# Antibody mutations at the surface of FlbD

The target is the flagellar protein FlbD from Actinomycetes. The site spans a helix bearing acidic and hydrophobic side chains, together with neighbouring strands and loops.

Target sequence: MILVTRLNGPAFALNPDLVERADCTPDTVITLVDGTKYVIAESVPEFIELVRTYRASLISAAQRMEPTPEPVFDDDPDSDSADVTNVVPLHRKER

Starting antibody Fv: VH: QVQLQQSGPRLVRPSQTLSLTCAISGDSISSPYRRWSWIRQSPSRGLEWLGRTFVGFIVFNYYAVSVKSRITVNPDTSRNQFTLQLNSVTPEDTALYYCARIDRTSSSANAFDYWGQGTLVTVSS VL: QSALTQPASVSGSPGQSITISCTGTSSDVGGMKILSWYQQHPDKAPKVLLYDVSKRASGVSSRFSGSKSGNTASLTISGLQAEDQADYHCSSLASSTRLVFGGGTKLTVL

Structure prediction before any mutation:
């Protein structure tokens, strides 16, 4: 979601994946894939930069996410395994 | 807290270049939801918007028609500041100069919410 | 010459209501898009009062109200007080690349 400003109203969150086109007439008109139109305060170049920055920030954030740890199960008292298998049936390695 | 601190010479001779700096603290110039402007005020013309900068991966500048041929606004992301350069000044460029911010994420999203302290620049021999 | 026209001065007595107008003077500012009002006391920077025609900025008294009809916006100050003596400026985003100010109005509280 990116924040854009209506010419005659408050800012709103726009899903850029639903945008078909942006035109300058001379105001910036955003046309969504369903034909809905918004007139916004941002220029067409500024709008393109907002979308680019948003998509770049998602990639950057995803690359910094740590891998999800594998579940750890307690050992059976009679086993050499590390974890117990009876807690959660996820990717059991040891029991 | 956001603060805009202006600096630059107060006296400029005709035909020279007026140059002012606006240093930003408490905010970043490189924000997709900020716009940074220069505005001047004179008794004869009141407040006059001169231009703005938008700093993304690339910089987009927009200037008032009245000064477009003479003005340059330069952001400096490493110093968190932006400058005004106005070439070929005349005594009619004598004014109180302000820098100001628009924050599109605030409740006053389309208005100038923070202003510099103002710099009175006199263009005279 | 400003693209937005304001009266040069207005005056009123304490307790009265006054109205300051802001009128677009060209097709480039028609409709008065994204309109704001600023208050400026002597030797101070302007301070935003209203944005989006009629919305009050944080901390602004309900005595300040705004409206728009056609190409004319109005700032109304009710219950006029001595501290309201200041200059008042309107501004509009005339296009995605142009912002304009009115010429300013000096309010005198008698």
């Amino acid at each position: 979601m990116i924040l854009v400003t209506r010419l005659n109203g408050p800012a709103f969150a726009l899903n850029p994946d639903l945008v078909e086109r942006a035109d300058c007439t001379p105001d910036t008109v955003i046309t969504l894939v369903d034909g809905t139109k918004y007139v916004i305060a941002e220029s067409v170049p500024e709008f393109i930069e907002l979308v680019r920055t948003y998509r770049a920030s998602l990639i950057s954030a995803a690359q910094r996410m740590e891998p999800t740890p594998e579940p750890v199960f307690d050992d059976d008292p009679d086993s050499d395994s590390a974890d117990v298998t009876n807690v959660v049936p996820l990717h059991r390695k040891e029991r | 807290q956001v603060q805009l601190q202006q600096s630059g010479p107060r006296l400029v001779r005709p035909s020279q270049t007026l140059s002012l700096t606006c240093a930003i603290s408490g905010d970043s110039i490189s924000s997709p939801y900020r716009r940074w402007s220069w505005i001047r005020q004179s008794p004869s013309r009141g407040l006059e918007w001169l231009g703005r900068t938008f700093v993304g991966f690339i910089v987009f500048n927009y200037y008032a028609v009245s000064v477009k041929s003479r003005i340059t606004v330069n952001p400096d992301t490493s110093r968190n500041q932006f400058t005004l350069q106005l070439n070929s000044v005349t005594p009619e460029d004598t004014a109180l100069y302000y820098c100001a911010r628009i924050d599109r994420t605030s409740s006053s999203a389309n208005a100038f919410d923070y202003w510099g302290q103002g710099t009175l620049v006199t263009v005279s021999s | 010459q400003s693209a937005l026209t304001q009266p040069a001065s207005v005056s009123g007595s304490p307790g009265q209501s006054i109205t300051i107008s802001c009128t677009g003077t060209s097709s480039d500012v028609g409709g008065m898009k994204i309109l704001s009002w600023y208050q400026q006391h002597p030797d101070k920077a302007p301070k935003v009062l209203l944005y989006d025609v009629s919305k009050r900025a944080s901390g602004v008294s309900s005595r300040f109200s705004g409206s728009k009809s056609g190409n004319t916006a109005s700032l109304t100050i009710s219950g006029l007080q001595a501290e309201d003596q200041a200059d008042y400026h309107c501004s509009s985003l005339a296009s995605s690349t142009r912002l304009v100010f009115g010429g300013g109005t000096k309010l005198t509280v008698l």

All structures and changes in binding described here are computational predictions, not observations. Numbering is sequential along each chain. Antibody residues are marked heavy or light, and the rest belong to FlbD. Each mutant is built from and compared with the baseline, the best design so far.

## Light I34G

Problem: Light Ile34 in CDR-L1 rests against Leu7 and shares a backbone hydrogen bond with it. What does removing the side chain do?

Solution: It is predicted to boost binding, and the mutant becomes the baseline. Glycine keeps the bond and adds one to Asn8, while heavy Asn110 gains a bond to the Arg6 backbone. Less bulk probably lets the antibody settle closer to this loop.

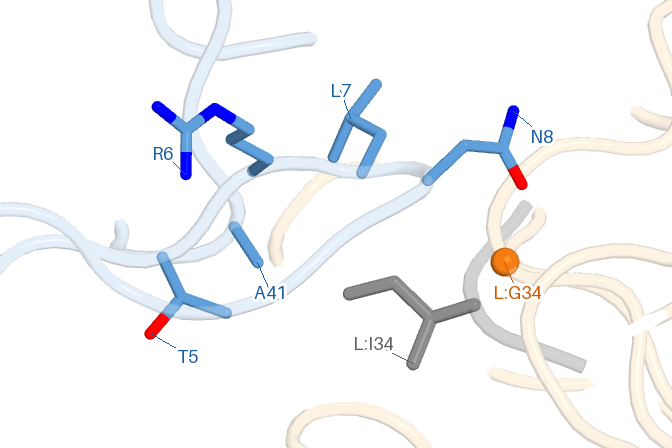
Light I34G near Leu7 and Asn8, with the old residue gray, the new one orange and the target blue. These views use one predicted model apiece and draw its polar contacts as dashes; the text follows the consensus of the predictions, so the two can differ.

## Heavy P32V

Problem: Heavy Pro32 in CDR-H1 only grazes Leu50. How does valine compare?

Solution: Valine is superior by the score and is kept. It packs against Leu50 and Thr53, suggesting that its branched side chain covers this partly hydrophobic helix surface better.

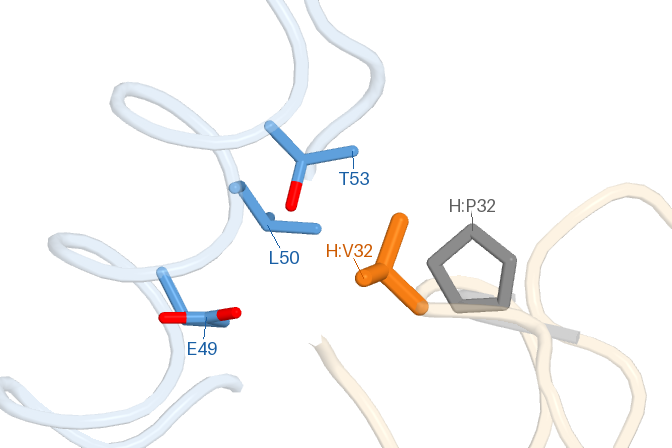
Heavy P32V beside Leu50 and Thr53.

## Heavy F60I

Problem: Heavy Phe60 in CDR-H2 lies against Pro45 and Glu49. What happens with isoleucine?

Solution: The mutation is expected to enhance affinity and joins the baseline. Isoleucine contacts Pro45 and Glu46, heavy Arg35 gains packing against Glu46, and the heavy Ile58 backbone bonds to Glu49. The smaller side chain may let its neighbours approach the helix.

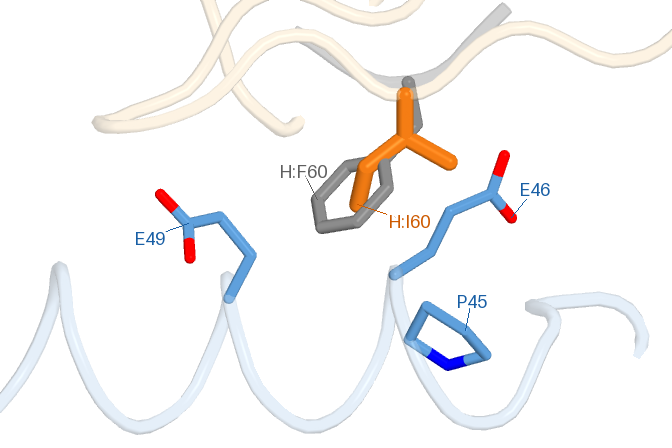
Heavy F60I with Pro45, Glu46 and Glu49.

## Light D52N/V53N

Problem: In CDR-L2, light Asp52 touches Asn8 and Gly9 and bonds to the Gly9 backbone, while light Val53 touches Asn8. What if both become asparagine?

Solution: The prediction is about level, so the baseline stays. Light Asn52 bonds to the backbones of both target residues, but light Asn53 has no steady contact, and two CDR-L1 bonds to Asn8 disappear. Gains and losses may cancel.

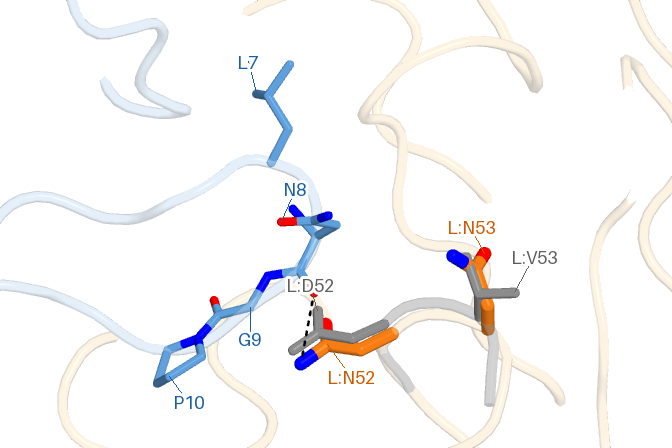
Light D52N/V53N near Asn8 and Gly9.

## Heavy R104K

Problem: Heavy Arg104 in CDR-H3 touches Thr5 and forms a salt bridge with Glu42. How does lysine fare?

Solution: Predicted binding is essentially unchanged, and arginine stays. Lysine only brushes the target, while heavy Ala109 gains packing against Thr5. A positive charge near Glu42 may suffice without a steady salt bridge.

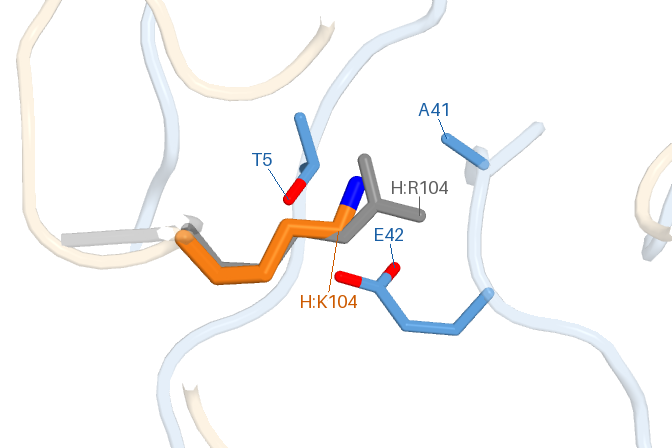
Heavy R104K with Thr5, Ala41 and Glu42.

## Heavy Y33F/R52H

Problem: Heavy Tyr33 in CDR-H1 packs against Leu3 and Leu50 and bonds to the Leu3 backbone. Heavy Arg52 in CDR-H2 forms a salt bridge with Glu46. What do phenylalanine and histidine do in their places?

Solution: The mutant is far inferior by the score. Phenylalanine keeps the packing but loses the bond, and histidine reduces the salt bridge to a hydrogen bond. Either loss could be responsible, and contacts shift elsewhere too.

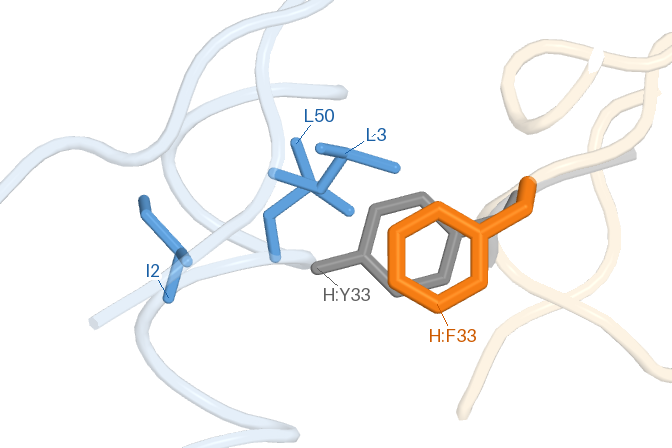
Heavy Y33F beside Ile2, Leu3 and Leu50.

## Heavy F54M / light M32L

Problem: Heavy Phe54 in CDR-H2 rests on Glu46 and Glu49, and the backbone of light Met32 in CDR-L1 bonds to Asn8. What follows from methionine and leucine, respectively?

Solution: The pair comes out ahead in the prediction and is carried forward. Both positions keep their contacts, while heavy Arg104 loses its packing against Thr5. The contacts do not explain the gain, and neither mutation can be credited alone.

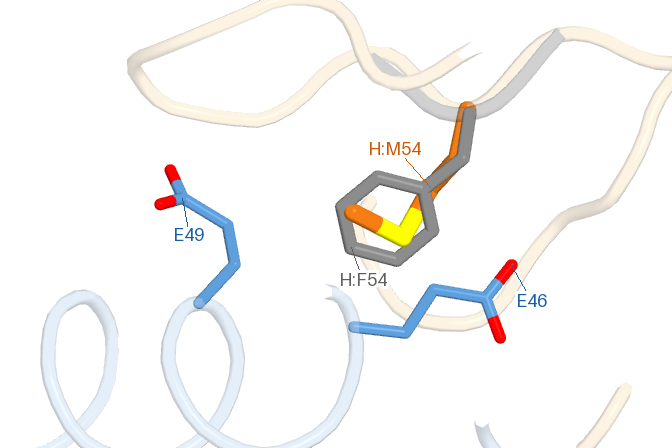
Heavy F54M with Glu46 and Glu49.

## Heavy R104D

Problem: Heavy Arg104 still pairs with Glu42. What is the effect of aspartate?

Solution: It is expected to reduce affinity greatly. Two negative charges now sit close together, and bonds to Leu7 and Asn8 are lost elsewhere. Since lysine is tolerated, charge reversal is the likely cause.

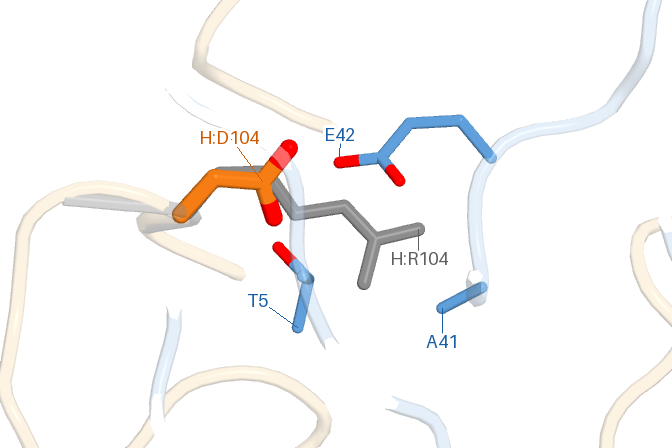
Heavy R104D near Thr5 and Glu42.

## Heavy Y33P

Problem: Heavy Tyr33 contacts Leu3 and Leu50 and bonds to the Leu3 backbone. How does proline compare?

Solution: Proline comes out far behind in the prediction. It makes no lasting contact, and the salt bridge from heavy Arg104 to Glu42 also goes. Tyrosine appears to be an anchor, although proline may additionally distort the loop.

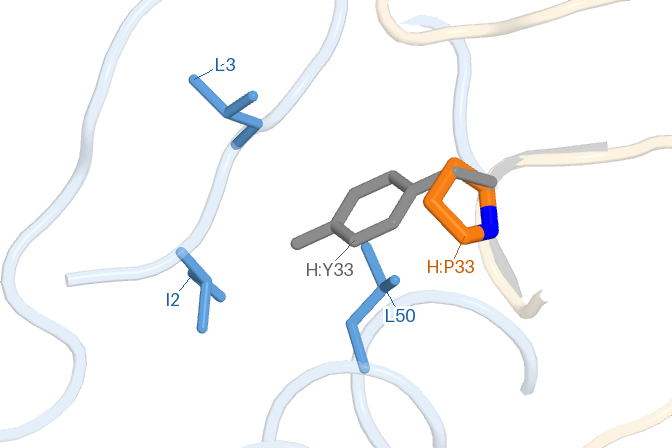
Heavy Y33P with Leu3 and Leu50.

## Heavy A109L / light S96N

Problem: Heavy Ala109 in CDR-H3 scarcely reaches Thr5. Light Ser96 in CDR-L3 bonds to the Pro26 backbone and touches Ser43. What if they become leucine and asparagine?

Solution: The pair is predicted to diminish binding. Leucine packs against Thr5, and asparagine bonds to Thr28 and touches Ala41 and Ser43. However, heavy Asn110 loses its bonds to the Arg6 and Leu7 backbones, and light Leu32 its bond to Asn8. These losses may outweigh the added packing.

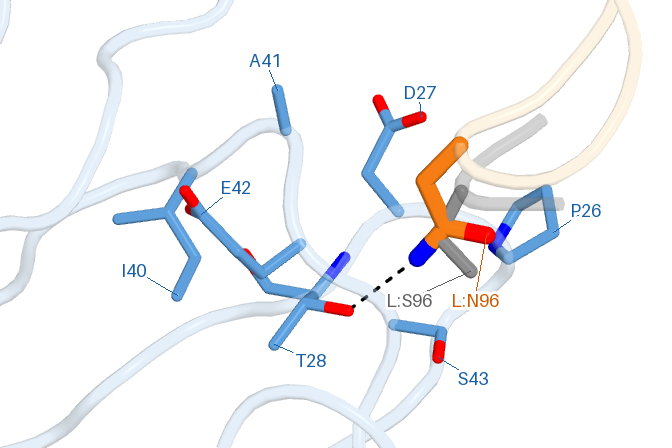
Light S96N among Pro26, Thr28, Ala41 and Ser43.

## Heavy I58V

Problem: Heavy Ile58 in CDR-H2 bonds to Glu49 through its backbone. What does valine change?

Solution: The two are about equal by the score, so isoleucine stays. The bond persists, presumably because it does not depend on the missing methyl group.

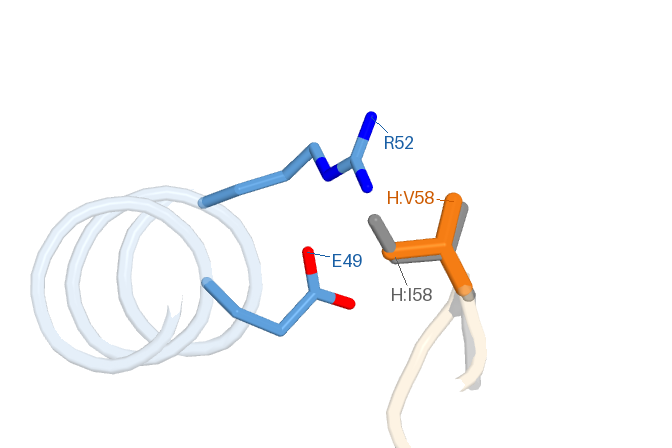
Heavy I58V near Glu49 and the target's Arg52.

## Light G31N

Problem: Light Gly31 in CDR-L1 makes marginal contact with Asn8. What does asparagine do here?

Solution: Expected affinity hardly moves, and the baseline stands. Asparagine finds no steady partner, which suggests that this position lies at the edge of the interface.

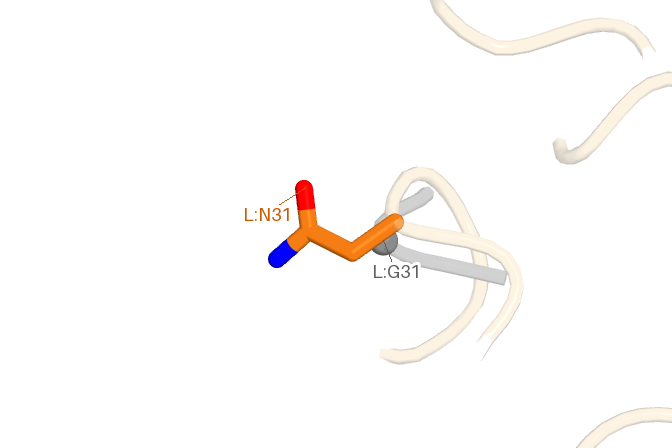
Light G31N, with no target residue close enough to draw.

## Heavy R52Y/A109Y

Problem: Heavy Arg52 pairs with Glu46, and heavy Ala109 grazes Thr5. How do two tyrosines fare?

Solution: They are predicted to diminish binding sharply. Heavy Tyr52 touches and hydrogen-bonds to Glu46, while heavy Tyr109 covers Thr5, Gly9 and Pro10 and bonds to the Gly9 backbone. These contacts apparently cannot offset losing the salt bridge and bonds to Leu7 and Asn8, though each mutation's share is unknown.

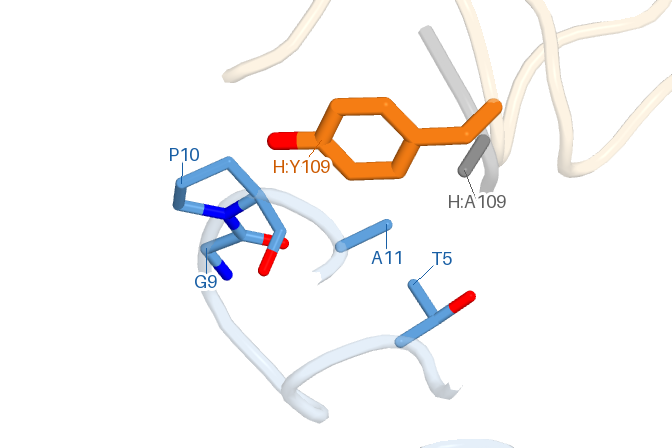
Heavy A109Y with Thr5, Gly9 and Pro10.

## Heavy R104L/A109G

Problem: Heavy Arg104 forms the Glu42 salt bridge, and heavy Ala109 skims Thr5. What happens with leucine and glycine?

Solution: The mutant is inferior by the score. Neither new residue makes firm contact, and bonds to Arg6, Leu7 and Asn8 vanish. The lost charge, a looser CDR-H3 or both could account for this.

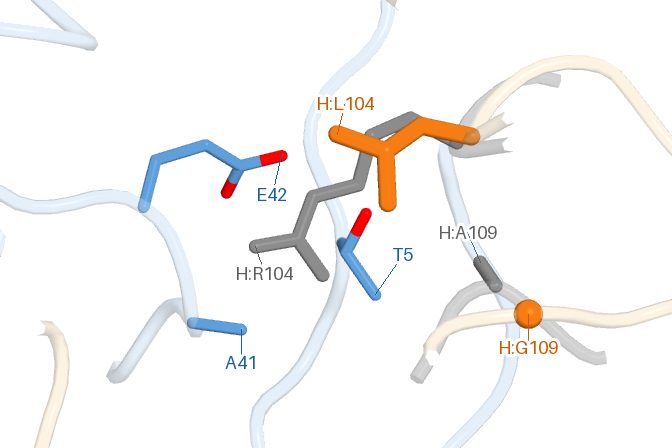
Heavy R104L/A109G near Thr5, Ala41 and Glu42.

## Heavy Y33W / light G34Y

Problem: Heavy Tyr33 bonds to Leu3 and packs against it and Leu50, while the light Gly34 backbone bonds to Leu7 and Asn8. What do tryptophan and tyrosine bring, respectively?

Solution: They are expected to reduce affinity substantially. Tryptophan adds contact with Ile2 but loses the Leu3 bond. Light Tyr34 touches Thr5 and keeps only the Asn8 bond, and heavy Asn110 loses both its bonds. Crowding at the target loop is plausible, but the two effects cannot be separated.

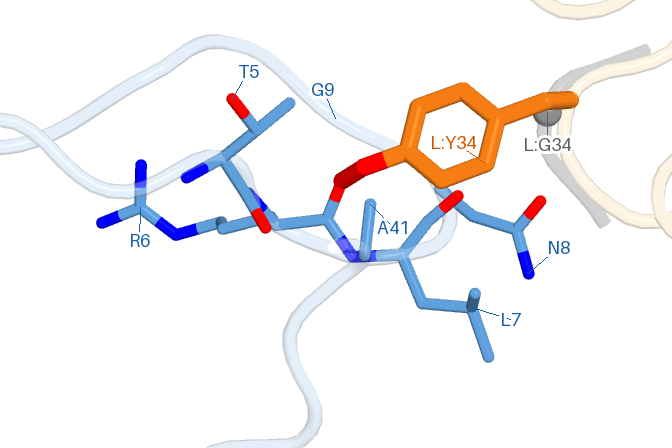
Light G34Y beside Thr5, Leu7 and Asn8.

## Heavy G56I

Problem: Heavy Gly56 in CDR-H2 just reaches Glu49. How does isoleucine compare?

Solution: It comes out far behind in the prediction. Isoleucine merely brushes Glu49 and Thr53, while heavy Ile58 trades its backbone bond to Glu49 for packing. The loop may need a backbone shape that glycine adopts easily and a branched residue resists.

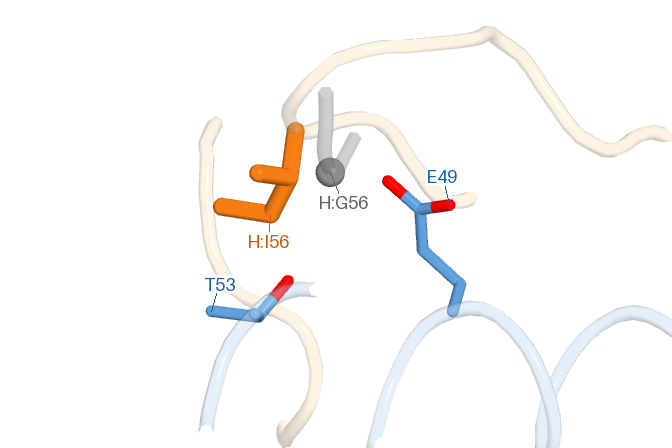
Heavy G56I with Glu49 and Thr53.

## Heavy F57P/N110S

Problem: Heavy Phe57 in CDR-H2 lies against the target's Arg52 and Ala56, and its backbone bonds to Glu49. Heavy Asn110 in CDR-H3 bonds to the Arg6 and Leu7 backbones. What if they become proline and serine?

Solution: The pair is greatly inferior by the score. All those contacts disappear, as does the Glu42 salt bridge, and proline only grazes Leu3. Proline lacks a backbone NH and serine may be too short, so either could contribute.

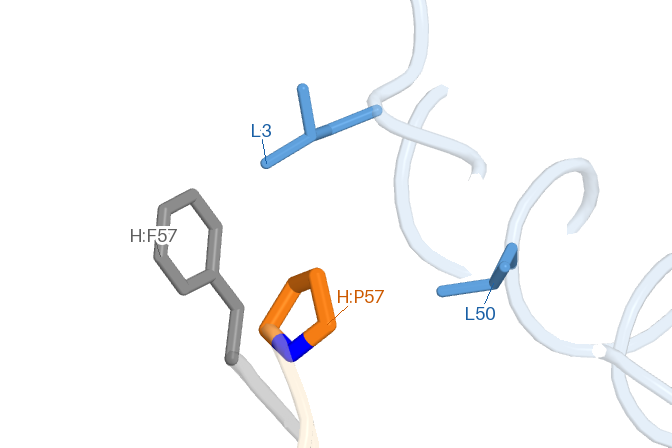
Heavy F57P near Leu3 and Leu50, with the old antibody laid onto the new pose.

## Heavy R104N / light S96Y

Problem: Heavy Arg104 pairs with Glu42, while light Ser96 bonds to Pro26 and touches Ser43. What results from asparagine and tyrosine, respectively?

Solution: The mutant is predicted to diminish binding. Asparagine makes only faint contacts, and tyrosine exchanges the serine's contacts for packing against Cys24 and Pro26. Two bonds to Asn8 also go. Loss of the positive charge is a plausible contributor, though it is not isolated here.

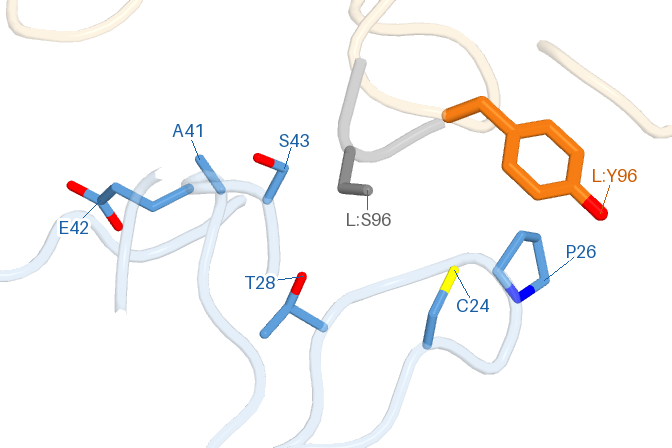
Light S96Y with Cys24, Pro26 and Ser43.

## The resulting design

The best design combines heavy P32V/F54M/F60I with light M32L/I34G. It comes out far ahead of the start in the prediction, with a confidently modelled interface.

Final sequence: VH: QVQLQQSGPRLVRPSQTLSLTCAISGDSISSVYRRWSWIRQSPSRGLEWLGRTMVGFIVINYYAVSVKSRITVNPDTSRNQFTLQLNSVTPEDTALYYCARIDRTSSSANAFDYWGQGTLVTVSS VL: QSALTQPASVSGSPGQSITISCTGTSSDVGGLKGLSWYQQHPDKAPKVLLYDVSKRASGVSSRFSGSKSGNTASLTISGLQAEDQADYHCSSLASSTRLVFGGGTKLTVL

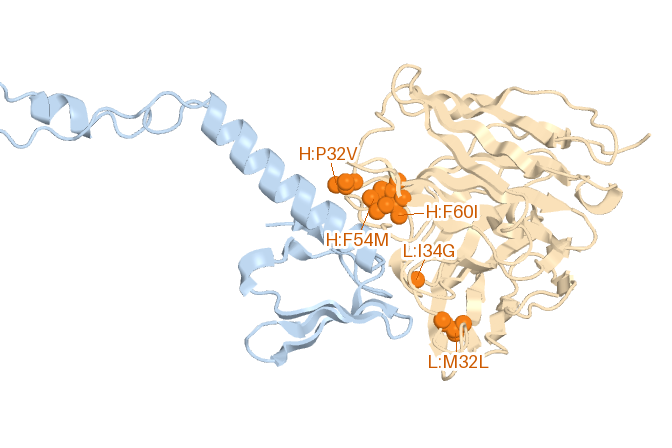
The final complex, with FlbD pale blue, the antibody pale orange and the side chains that differ from the start as orange spheres.

## What FlbD wants from a binder

The predictions favor positive charge facing the target's acids: heavy Arg35 and heavy Arg52 at Glu46, and arginine or lysine at heavy 104 near Glu42. Light Lys33 similarly pairs with Asp27, although neither it nor heavy Arg35 is varied.

For packing, they favor heavy Tyr33, which both covers Leu3 and Leu50 and makes a hydrogen bond. Along the helix, they favor medium-sized nonpolar residues at heavy 32 and 60, with heavy Met54 and heavy Phe57 completing the contact.

The loop from Arg6 to Gly9 is held largely by hydrogen bonds involving backbone atoms, and the preferred design meets it with light Gly34 and heavy Asn110. Heavy 58 and light 31 tolerate the substitutions tried.

The predictions argue against an acid at heavy 104, proline at heavy 33 and branched bulk in place of heavy Gly56. They also disfavor combinations that add packing at the expense of salt bridges or bonds to the target's backbone.